# Minibinder design against a streptococcal integrase SAM-like N-terminal domain

The target is an integrase SAM-like N-terminal domain-containing protein from Streptococcus.

Target sequence: MTVRKTKSGKWTVDVSNGFHPITQKRIRIIRKGLKSKKEALELEQHIRVVELKEKQFDLVVTTDMLFDLLEEDDLKNGRKISYTSTQRNNYERHIKPYFKNTNLNKLTYDHIFEFREYLKTKTKKQNEKRL

Starting binder sequence: MKKPKKGEKYTEEAEERIEKREEEEEEEARRRRKLRERLFDEFMKGVEEMQKYGSKMSPEERKKVYKLFFRFLLFLV

This is the structural model for those sequences.
């Protein structure tokens, strides 16, 4: 039930709608400690109209979550464990240390551009002679 | 000093072909890098639009964009 009375005599609003696009966890907004049923019903409507849309858009997506999703997809599509292990090593060695499991909503174009430049310098110097 | 044996004195044409091939490969690699950079810029614009208008996308559409983004990062590595 989206609106319920607890043992303490207070009211709780528990609204869920949809799932996180990466983790598949249910998107929920829970508000506790409301004094009346009327207040809870009014808050429920506000949550459904306003807050769920904002929460669904502003979901936390990290680089670990995204890589785990890609690895799962690769295994489901018949990739060998050797392939996925190589990709995880590349992620752990080159991507994760740079981004430190950052929320993708906080990544900027400049941050990613700097990552590309970092990779170009790192890999070229290791295996190429400078002219 | 040892004299070059068969083909080393005649290798000037072969060296020129190798150098031309290397120049063509370098130019092609440069064009591929420029193309990659343009595609990456376009992809980042898509991510920004998703962040701004993502509430209009279904969860599956957003998942596809995130997957393509991360595939592109792994491709750069």
């Amino acid at each position: 039930m989206t609106v319920r009375k607890t043992k303490s005599g207070k009211w709780t609003v528990d609204v869920s709608n949809g799932f996180h696009p990466i983790t598949q966890k249910r998107i929920r907004i829970i508000r506790k400690g409301l004094k009346s049923k009327k207040e809870a019903l009014e808050l429920e409507q506000h949550i459904r109209v306003v807050e769920l849309k904002e929460k669904q858009f502003d979901l936390v997506v990290t680089t670990d979550m995204l890589f785990d999703l890609l690895e799962e997809d690769d295994l489901k599509n018949g990739r060998k464990i050797s392939y996925t292990s190589t990709q995880r090593n590349n992620y752990e060695r080159h991507i994760k240390p740079y981004f430190k499991n950052t929320n993708l909503n906080k990544l900027t174009y400049d941050h990613i551009f700097e990552f590309r430049e970092y990779l170009k310098t790192k890999t070229k110097k290791q295996n190429e002679k400078r002219l | 000093m040892k004299k070059p044996k068969k083909g080393e004195k005649y290798t000037e044409e072969a060296e020129e072909r190798i150098e031309k091939r290397e120049e063509e490969e370098e130019e092609e690699a440069r064009r591929r890098r420029k193309l990659r950079e343009r595609l990456f810029d376009e992809f980042m614009k898509g991510v920004e639009e998703m962040q701004k208008y993502g509430s209009k996308m279904s969860p599956e559409e957003r998942k596809k964009v995130y997957k393509l983004f991360f595939r592109f990062l792994l491709f750069l590595v």

All structures here are models, and every effect on binding is a prediction drawn from them, not a measurement.

## 1. Lys52→Thr/Leu76→Met

Lys52→Thr/Leu76→Met is predicted to be harmless but no help. The mutations fall in the binder's first and second helices, respectively. Neither sequence docks convincingly, so the starting design remains the baseline.

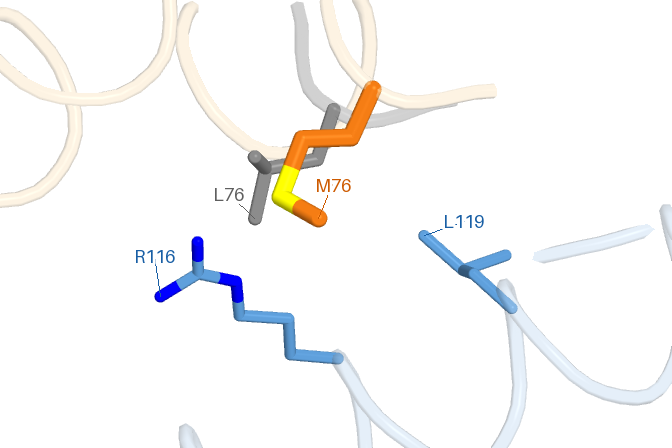
Leu76→Met by target Arg116 and Leu119, with the old side chain gray, the new one orange and target residues blue. Throughout, dashed lines are the polar contacts of just the one model drawn; a bond that most other predictions lack is treated as absent in the text.

## 2. Arg71→Ala

The calculation is indifferent to Arg71→Ala. Removing this positive charge from helix 2 leaves the binding mode unresolved, and the baseline stands.

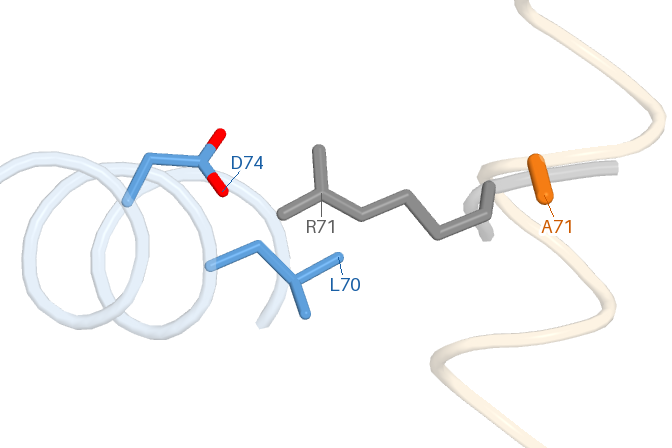
Arg71→Ala near target Leu70 and Asp74.

## 3. Phe70→Leu

Phe70→Leu is favored by the calculation and becomes the baseline. A well-defined complex appears, with the new helix 2 leucine nestled against target Leu66, Phe67, Leu70, Tyr91 and Ile95. This hydrophobic patch probably accommodates a compact aliphatic side chain better than a rigid ring.

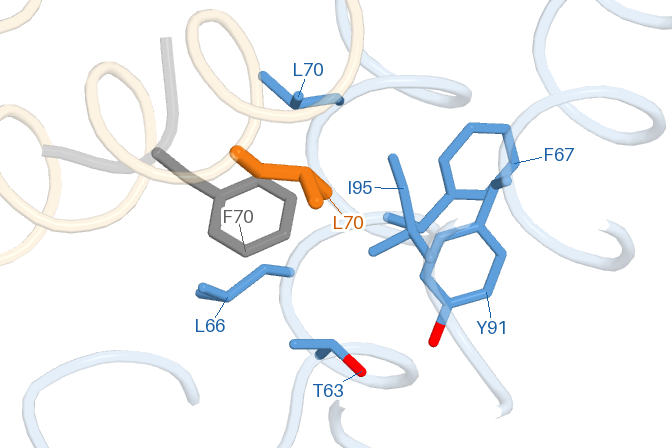
Phe70→Leu among target Leu66, Phe67, Leu70, Tyr91 and Ile95.

## 4. Glu48→Lys/Gln51→Arg/Leu73→Ile/Leu74→Val

This variant is predicted to be very harmful, and no reliable pose remains. In the baseline's helix 1, Glu48 hydrogen-bonds to target Tyr109 and Gln51 to the backbone of target Leu107. In helix 2, Leu73 meets target Ile95, Phe99 and Phe115, while Leu74 meets target Phe67, Tyr91 and Ile95. Added positive charge could upset the polar contacts, and β-branched residues suit helices less well than leucine.

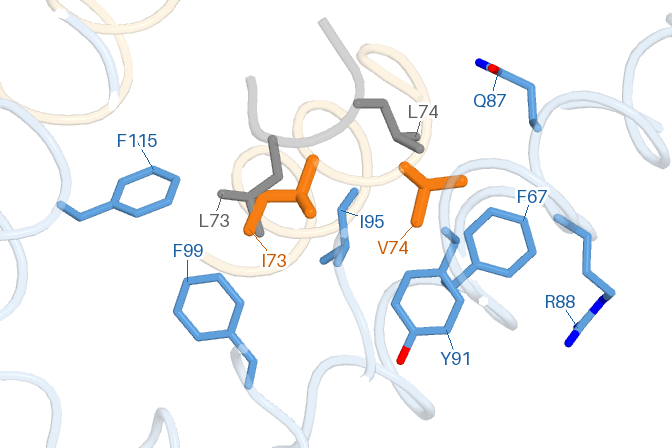
Leu74→Val and Leu73→Ile, laid onto the baseline pose, near target Phe67, Tyr91, Ile95, Phe99 and Phe115.

## 5. Phe40→Pro/Met44→Glu/Leu70→Arg/Leu73→Gln

The calculation strongly disfavors these mutations, and the docking becomes uncertain. Phe40 had rested on target Ile112 and Arg116, and Met44 on target Tyr109 and Ile112. Proline likely disrupts helix 1, while the other replacements bring charged or polar groups to hydrophobic sites, including those of binder Leu70 and Leu73. Any of them could be responsible.

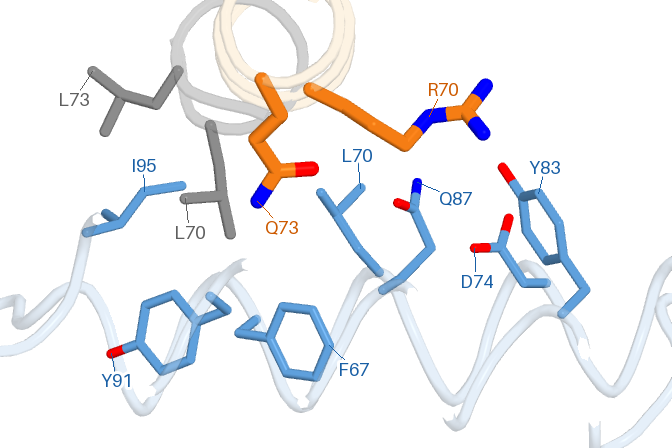
Leu70→Arg and Leu73→Gln, laid onto the baseline pose, near target Phe67, Leu70, Tyr91 and Ile95.

## 6. Glu37→Asp/Met44→Leu

Predicted to be helpful, this helix 1 pair joins the baseline. Position 37 has no stable partner before or after, and Leu44 keeps methionine's contact with target Tyr109 but not Ile112. Binder Val47 and Tyr66 now reach target Leu107, and binder Phe69 reaches target His111, while binder Phe40 and Leu76 release target Arg116 and Leu119, respectively. The gain may reflect this repacking, though neither mutation is tested alone.

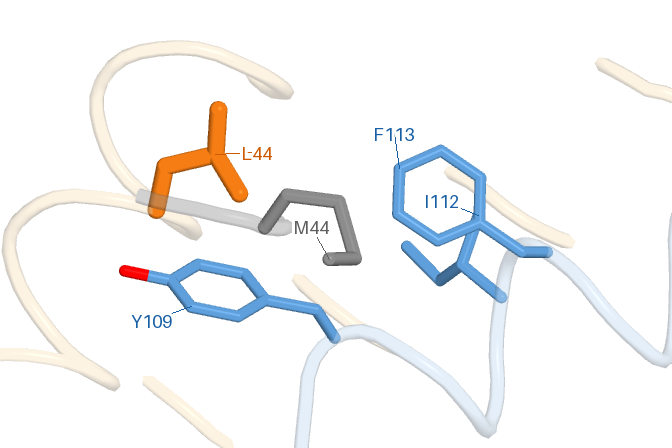
Met44→Leu beside target Tyr109, Ile112 and Phe113.

## 7. Lys63→Ala

Lys63→Ala is strongly disfavored by the calculation. The helix 2 lysine lies against target Leu69, whereas alanine only grazes target Pro21. The binder shifts, making some new contacts, but its Phe43 and Tyr66 leave target Leu107, and Tyr66 loses a hydrogen bond to the backbone of target Asn105. Lysine's long aliphatic stem probably helps seat the helix.

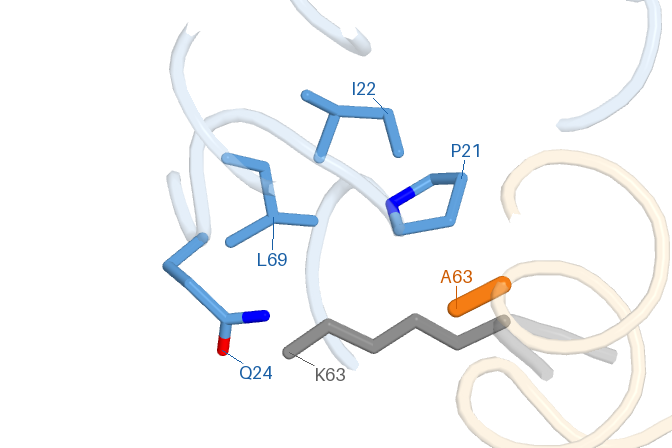
Lys63→Ala near target Pro21, Ile22 and Leu69.

## 8. Leu73→Met/Phe75→Asn

The prediction for this helix 2 pair is very harmful. Met73 retains leucine's partners, target Ile95, Phe99 and Phe115, and position 75 has no lasting contact in either form. Binder Val47 slips off target Leu107, but the contacts hardly explain so large a drop.

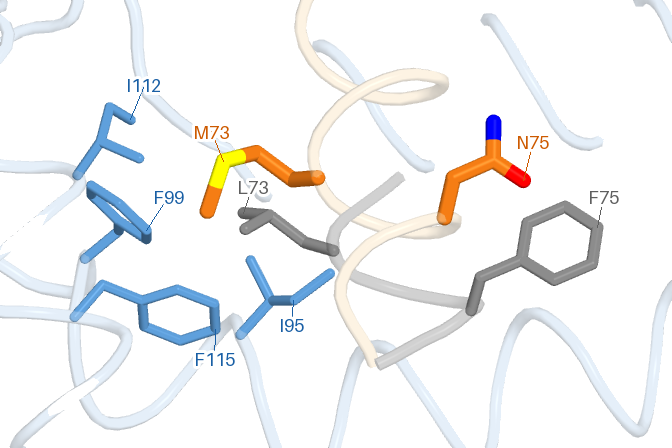
Leu73→Met and Phe75→Asn, with target Ile95, Phe99, Ile112 and Phe115.

## 9. Pro59→Leu/Val65→Thr/Phe72→Ile/Phe75→Tyr

The calculation disfavors this set of helix 2 mutations. Leu59 trades proline's glancing contact with target Pro21 for packing against target Phe57. Thr65 and Ile72 lose their predecessors' contacts with target Leu107 (already faint) and Ile112, respectively, and position 75 stays unengaged. The pose moves, separating binder Lys63 from target Leu69, and the new contacts apparently fail to compensate.

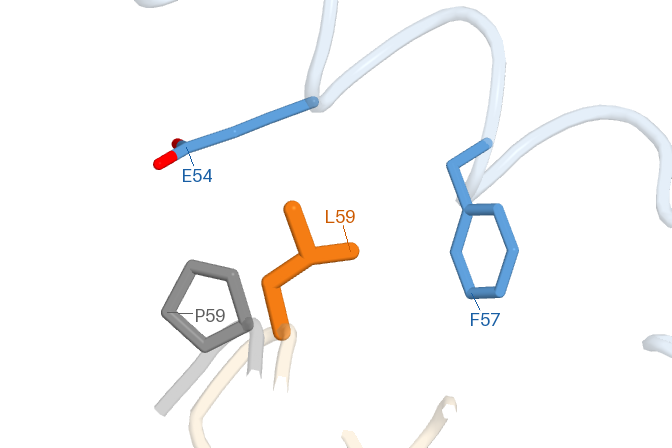
Pro59→Leu beside target Glu54 and Phe57.

## 10. Tyr66→Ser/Phe69→Pro/Leu70→His/Arg71→Asn

Rewriting this stretch of helix 2 is predicted to be very harmful and leaves no dependable pose. Baseline Tyr66 packs among target Ile22, Val61, Leu66, Leu104 and Leu107 and hydrogen-bonds to the backbone of target Leu104 and Asn105. Binder Phe69 covers a patch including target Phe99 and Ile112, and Arg71 forms a salt bridge with target Asp74. The variant removes all of these side chains along with the binder's Leu70, and adds a likely helix breaker.

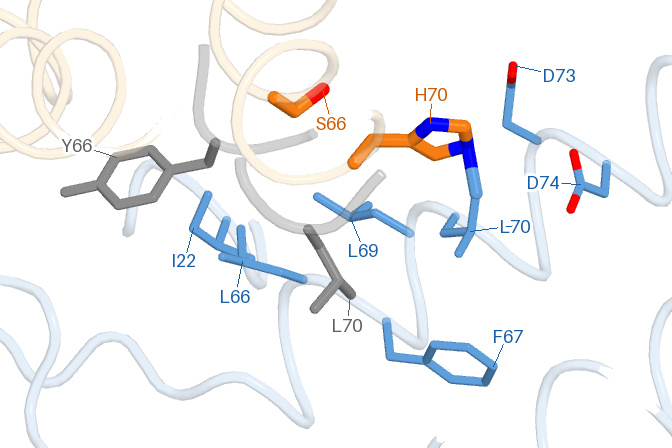
Leu70→His and Tyr66→Ser near target Ile22, Leu66, Phe67 and Leu70.

## 11. Pro59→Ser/Lys67→Ala

Pro59→Ser/Lys67→Ala is heavily disfavored by the calculation. Ser59 sits against target Pro21, which proline only brushed. Lys67 had lain across target Leu69 and Leu70 and paired with target Asp73, but alanine keeps just a faint contact with that Leu70. Binder Tyr66 also loses its hydrogen bonds to the target backbone. The missing salt bridge is a plausible cause, though it is not isolated.

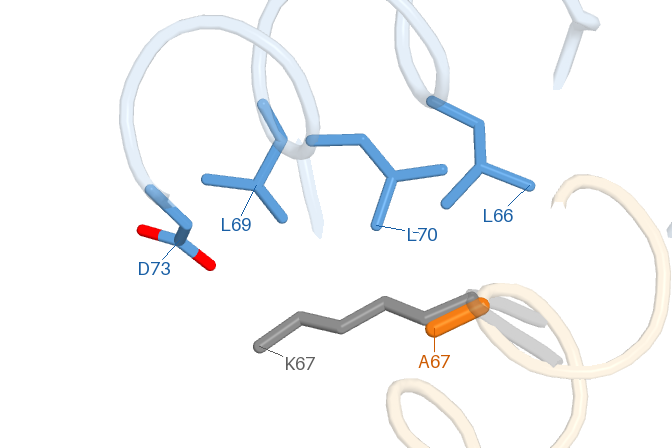
Lys67→Ala beside target Leu69, Leu70 and Asp73.

## 12. Gln51→Leu/Pro59→Ser

This pair is predicted to be very harmful. Leu51 packs against target Leu107 and Thr108, but cannot make glutamine's hydrogen bond to the target backbone. Ser59, like proline, skims target Pro21. Binder Asp41 gains a salt bridge to target Arg116, while binder Phe43, Val47 and Tyr66 all leave target Leu107. Pro59→Ser is shared with variant 11 and may contribute to both results.

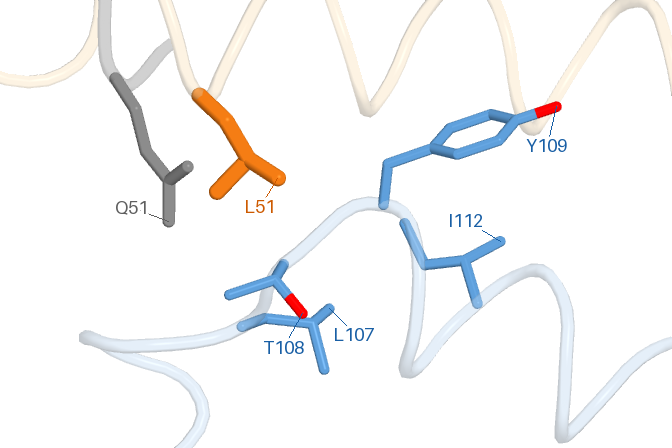
Gln51→Leu near target Leu107, Thr108 and Tyr109, with the old binder laid onto the new pose.

## 13. Leu44→Ile/Val47→Ser/Leu70→Asn/Arg71→Gln

The calculation strongly disfavors this combination, which cannot be placed reliably. It alters the binder's contacts with target Tyr109 (Leu44) and Leu107 (Val47), and removes the charge facing target Asp74 (Arg71). Asparagine at binder position 70 probably suits its hydrophobic surroundings poorly, although other mutations again confound the result.

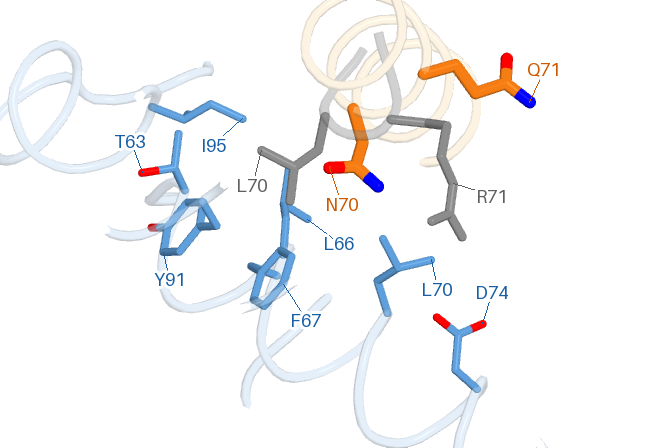
Leu70→Asn and Arg71→Gln near target Phe67, Leu70, Asp74 and Tyr91.

## 14. Gln51→Tyr/Arg71→Tyr

Introducing these tyrosines is predicted to be very harmful, and the pose becomes indeterminate. Gln51 had bonded to the backbone of target Leu107, while Arg71 lay on target Leu70 and paired with target Asp74. Bulky neutral rings seem poor substitutes. Removing Arg71 made no difference in variant 2, but that baseline had no settled interface to lose.

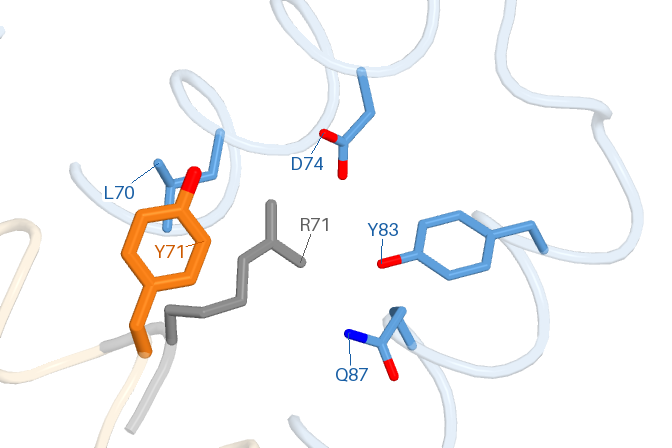
Arg71→Tyr near target Leu70, Asp74, Tyr83 and Gln87.

## 15. Arg30→Glu/Val77→Phe

Arg30→Glu/Val77→Phe is sharply disfavored by the calculation. Position 30 in helix 1 has no consistent partner either way. At the binder's C-terminus, Phe77 keeps valine's contacts with target Asn90, His94 and Ile95 but loses Phe115 and Leu119. Binder Asp37 gains a salt bridge to target Arg116, while binder Val47 and Tyr66 leave target Leu107. Either the larger ring or the charge reversal could be the cause.

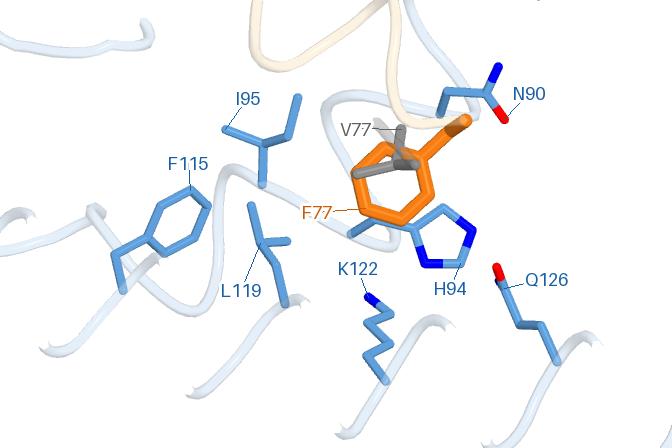
Val77→Phe among target Asn90, His94, Ile95, Phe115 and Leu119.

## 16. Ser55→Arg/Phe75→Asn

The calculation rates this variant very harmful. Arg55 in helix 1 reaches target Phe57, where serine had no steady partner, and position 75 remains unengaged. Binder Val47 and Tyr66 lose target Leu107. Phe75→Asn also features in variant 8, so phenylalanine may support the binder's own structure, though the contacts cannot show this.

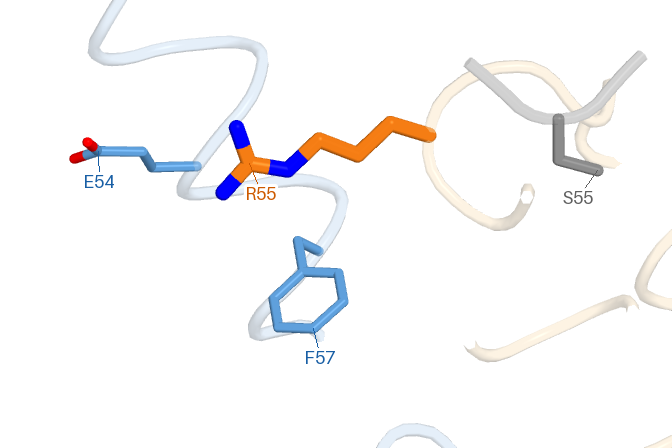
Ser55→Arg near target Glu54 and Phe57, with the old binder laid onto the new pose.

## 17. Phe43→Met/Phe69→Met/Leu73→Met/Val77→Phe

This variant is favored by the calculation and becomes the baseline. Met43 keeps target Ile112 but drops Leu107, and Met69 retains only target Leu107 from phenylalanine's broad patch. Met73 preserves leucine's partners, and Phe77 keeps all of valine's except target Phe115. Binder Phe40 now reaches target Phe115 and Arg116, and binder Asp37 pairs with that arginine.

Met73 and Phe77 each appeared in a disfavored variant, so context seems to matter. Flexible methionines may let the helices settle around the new ring, but no single mutation can take the credit.

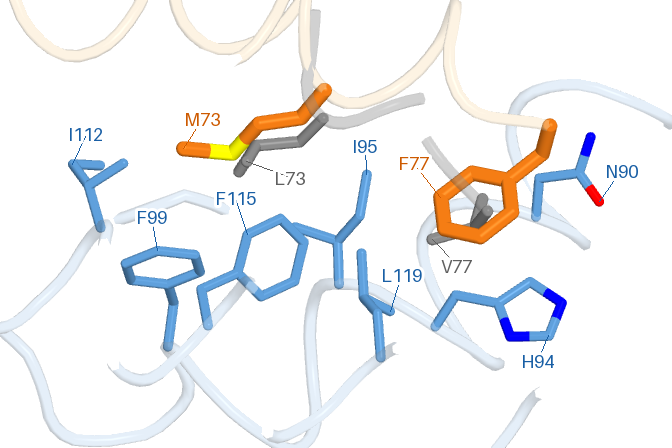
Val77→Phe and Leu73→Met among target His94, Ile95, Phe99, Phe115 and Leu119.

## 18. Val47→Ile

Val47→Ile is predicted to be very harmful. Both side chains touch target Leu107, Thr108, Tyr109 and Ile112, yet binder Tyr66 loses target Val61 and binder Leu76 loses target Phe115. The extra carbon may wedge helix 1 outward and disturb helix 2.

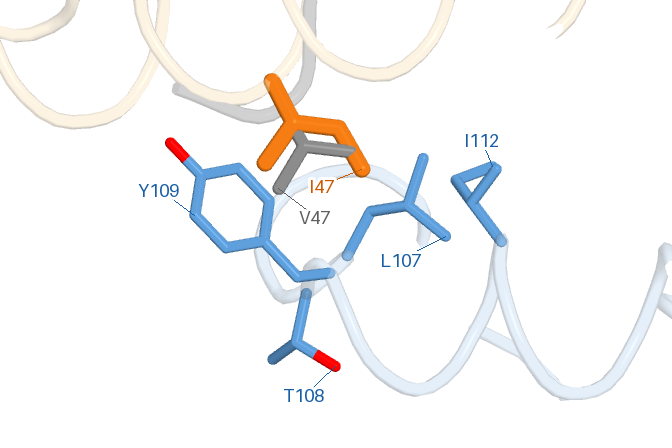
Val47→Ile against target Leu107, Thr108, Tyr109 and Ile112.

## The resulting design

Variant 17 is the best overall, with a confidently modelled interface and far better predicted binding than the start. It carries Glu37→Asp/Phe43→Met/Met44→Leu/Phe69→Met/Phe70→Leu/Leu73→Met/Val77→Phe.

Final sequence: MKKPKKGEKYTEEAEERIEKREEEEEEEARRRRKLRDRLFDEMLKGVEEMQKYGSKMSPEERKKVYKLMLRFMLFLF

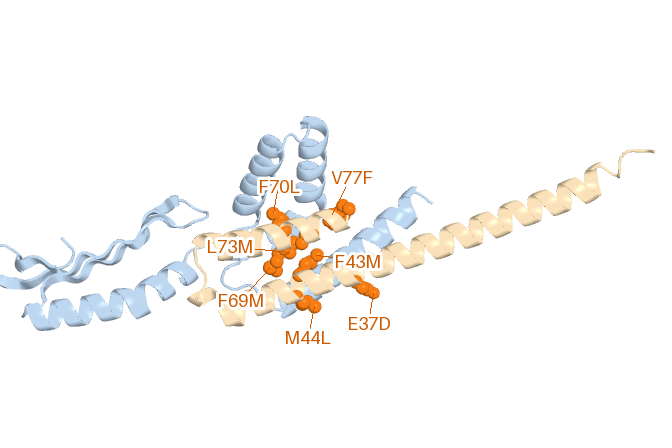
The final complex, with the target pale blue, the binder pale orange and side chains that differ from the start as orange spheres.

The predictions favor a hydrophobic face on binder helix 2, with Leu70, Met73 and Leu74 covering target Phe67, Tyr91, Ile95, Phe99 and Phe115, and the terminal Phe77 beside target His94. Binder Tyr66 adds packing and hydrogen bonds around target Leu104 and Asn105. On helix 1, Phe40, Met43, Leu44 and Val47 cover the target's surface from Leu107 to Arg116.

Around this core, the models favor long basic side chains: binder Lys63 against target Leu69, and binder Lys67 and Arg71 paired with target Asp73 and Asp74, respectively. Binder Asp37 complements target Arg116.

Single mutations give the firmest guidance, favoring leucine over phenylalanine at binder position 70, lysine over alanine at 63 and valine over isoleucine at 47. Combined mutations argue more tentatively against polar residues in the core, prolines within the helices, loss of the helix 2 salt bridges, and replacement of binder Gln51, Pro59 or Phe75.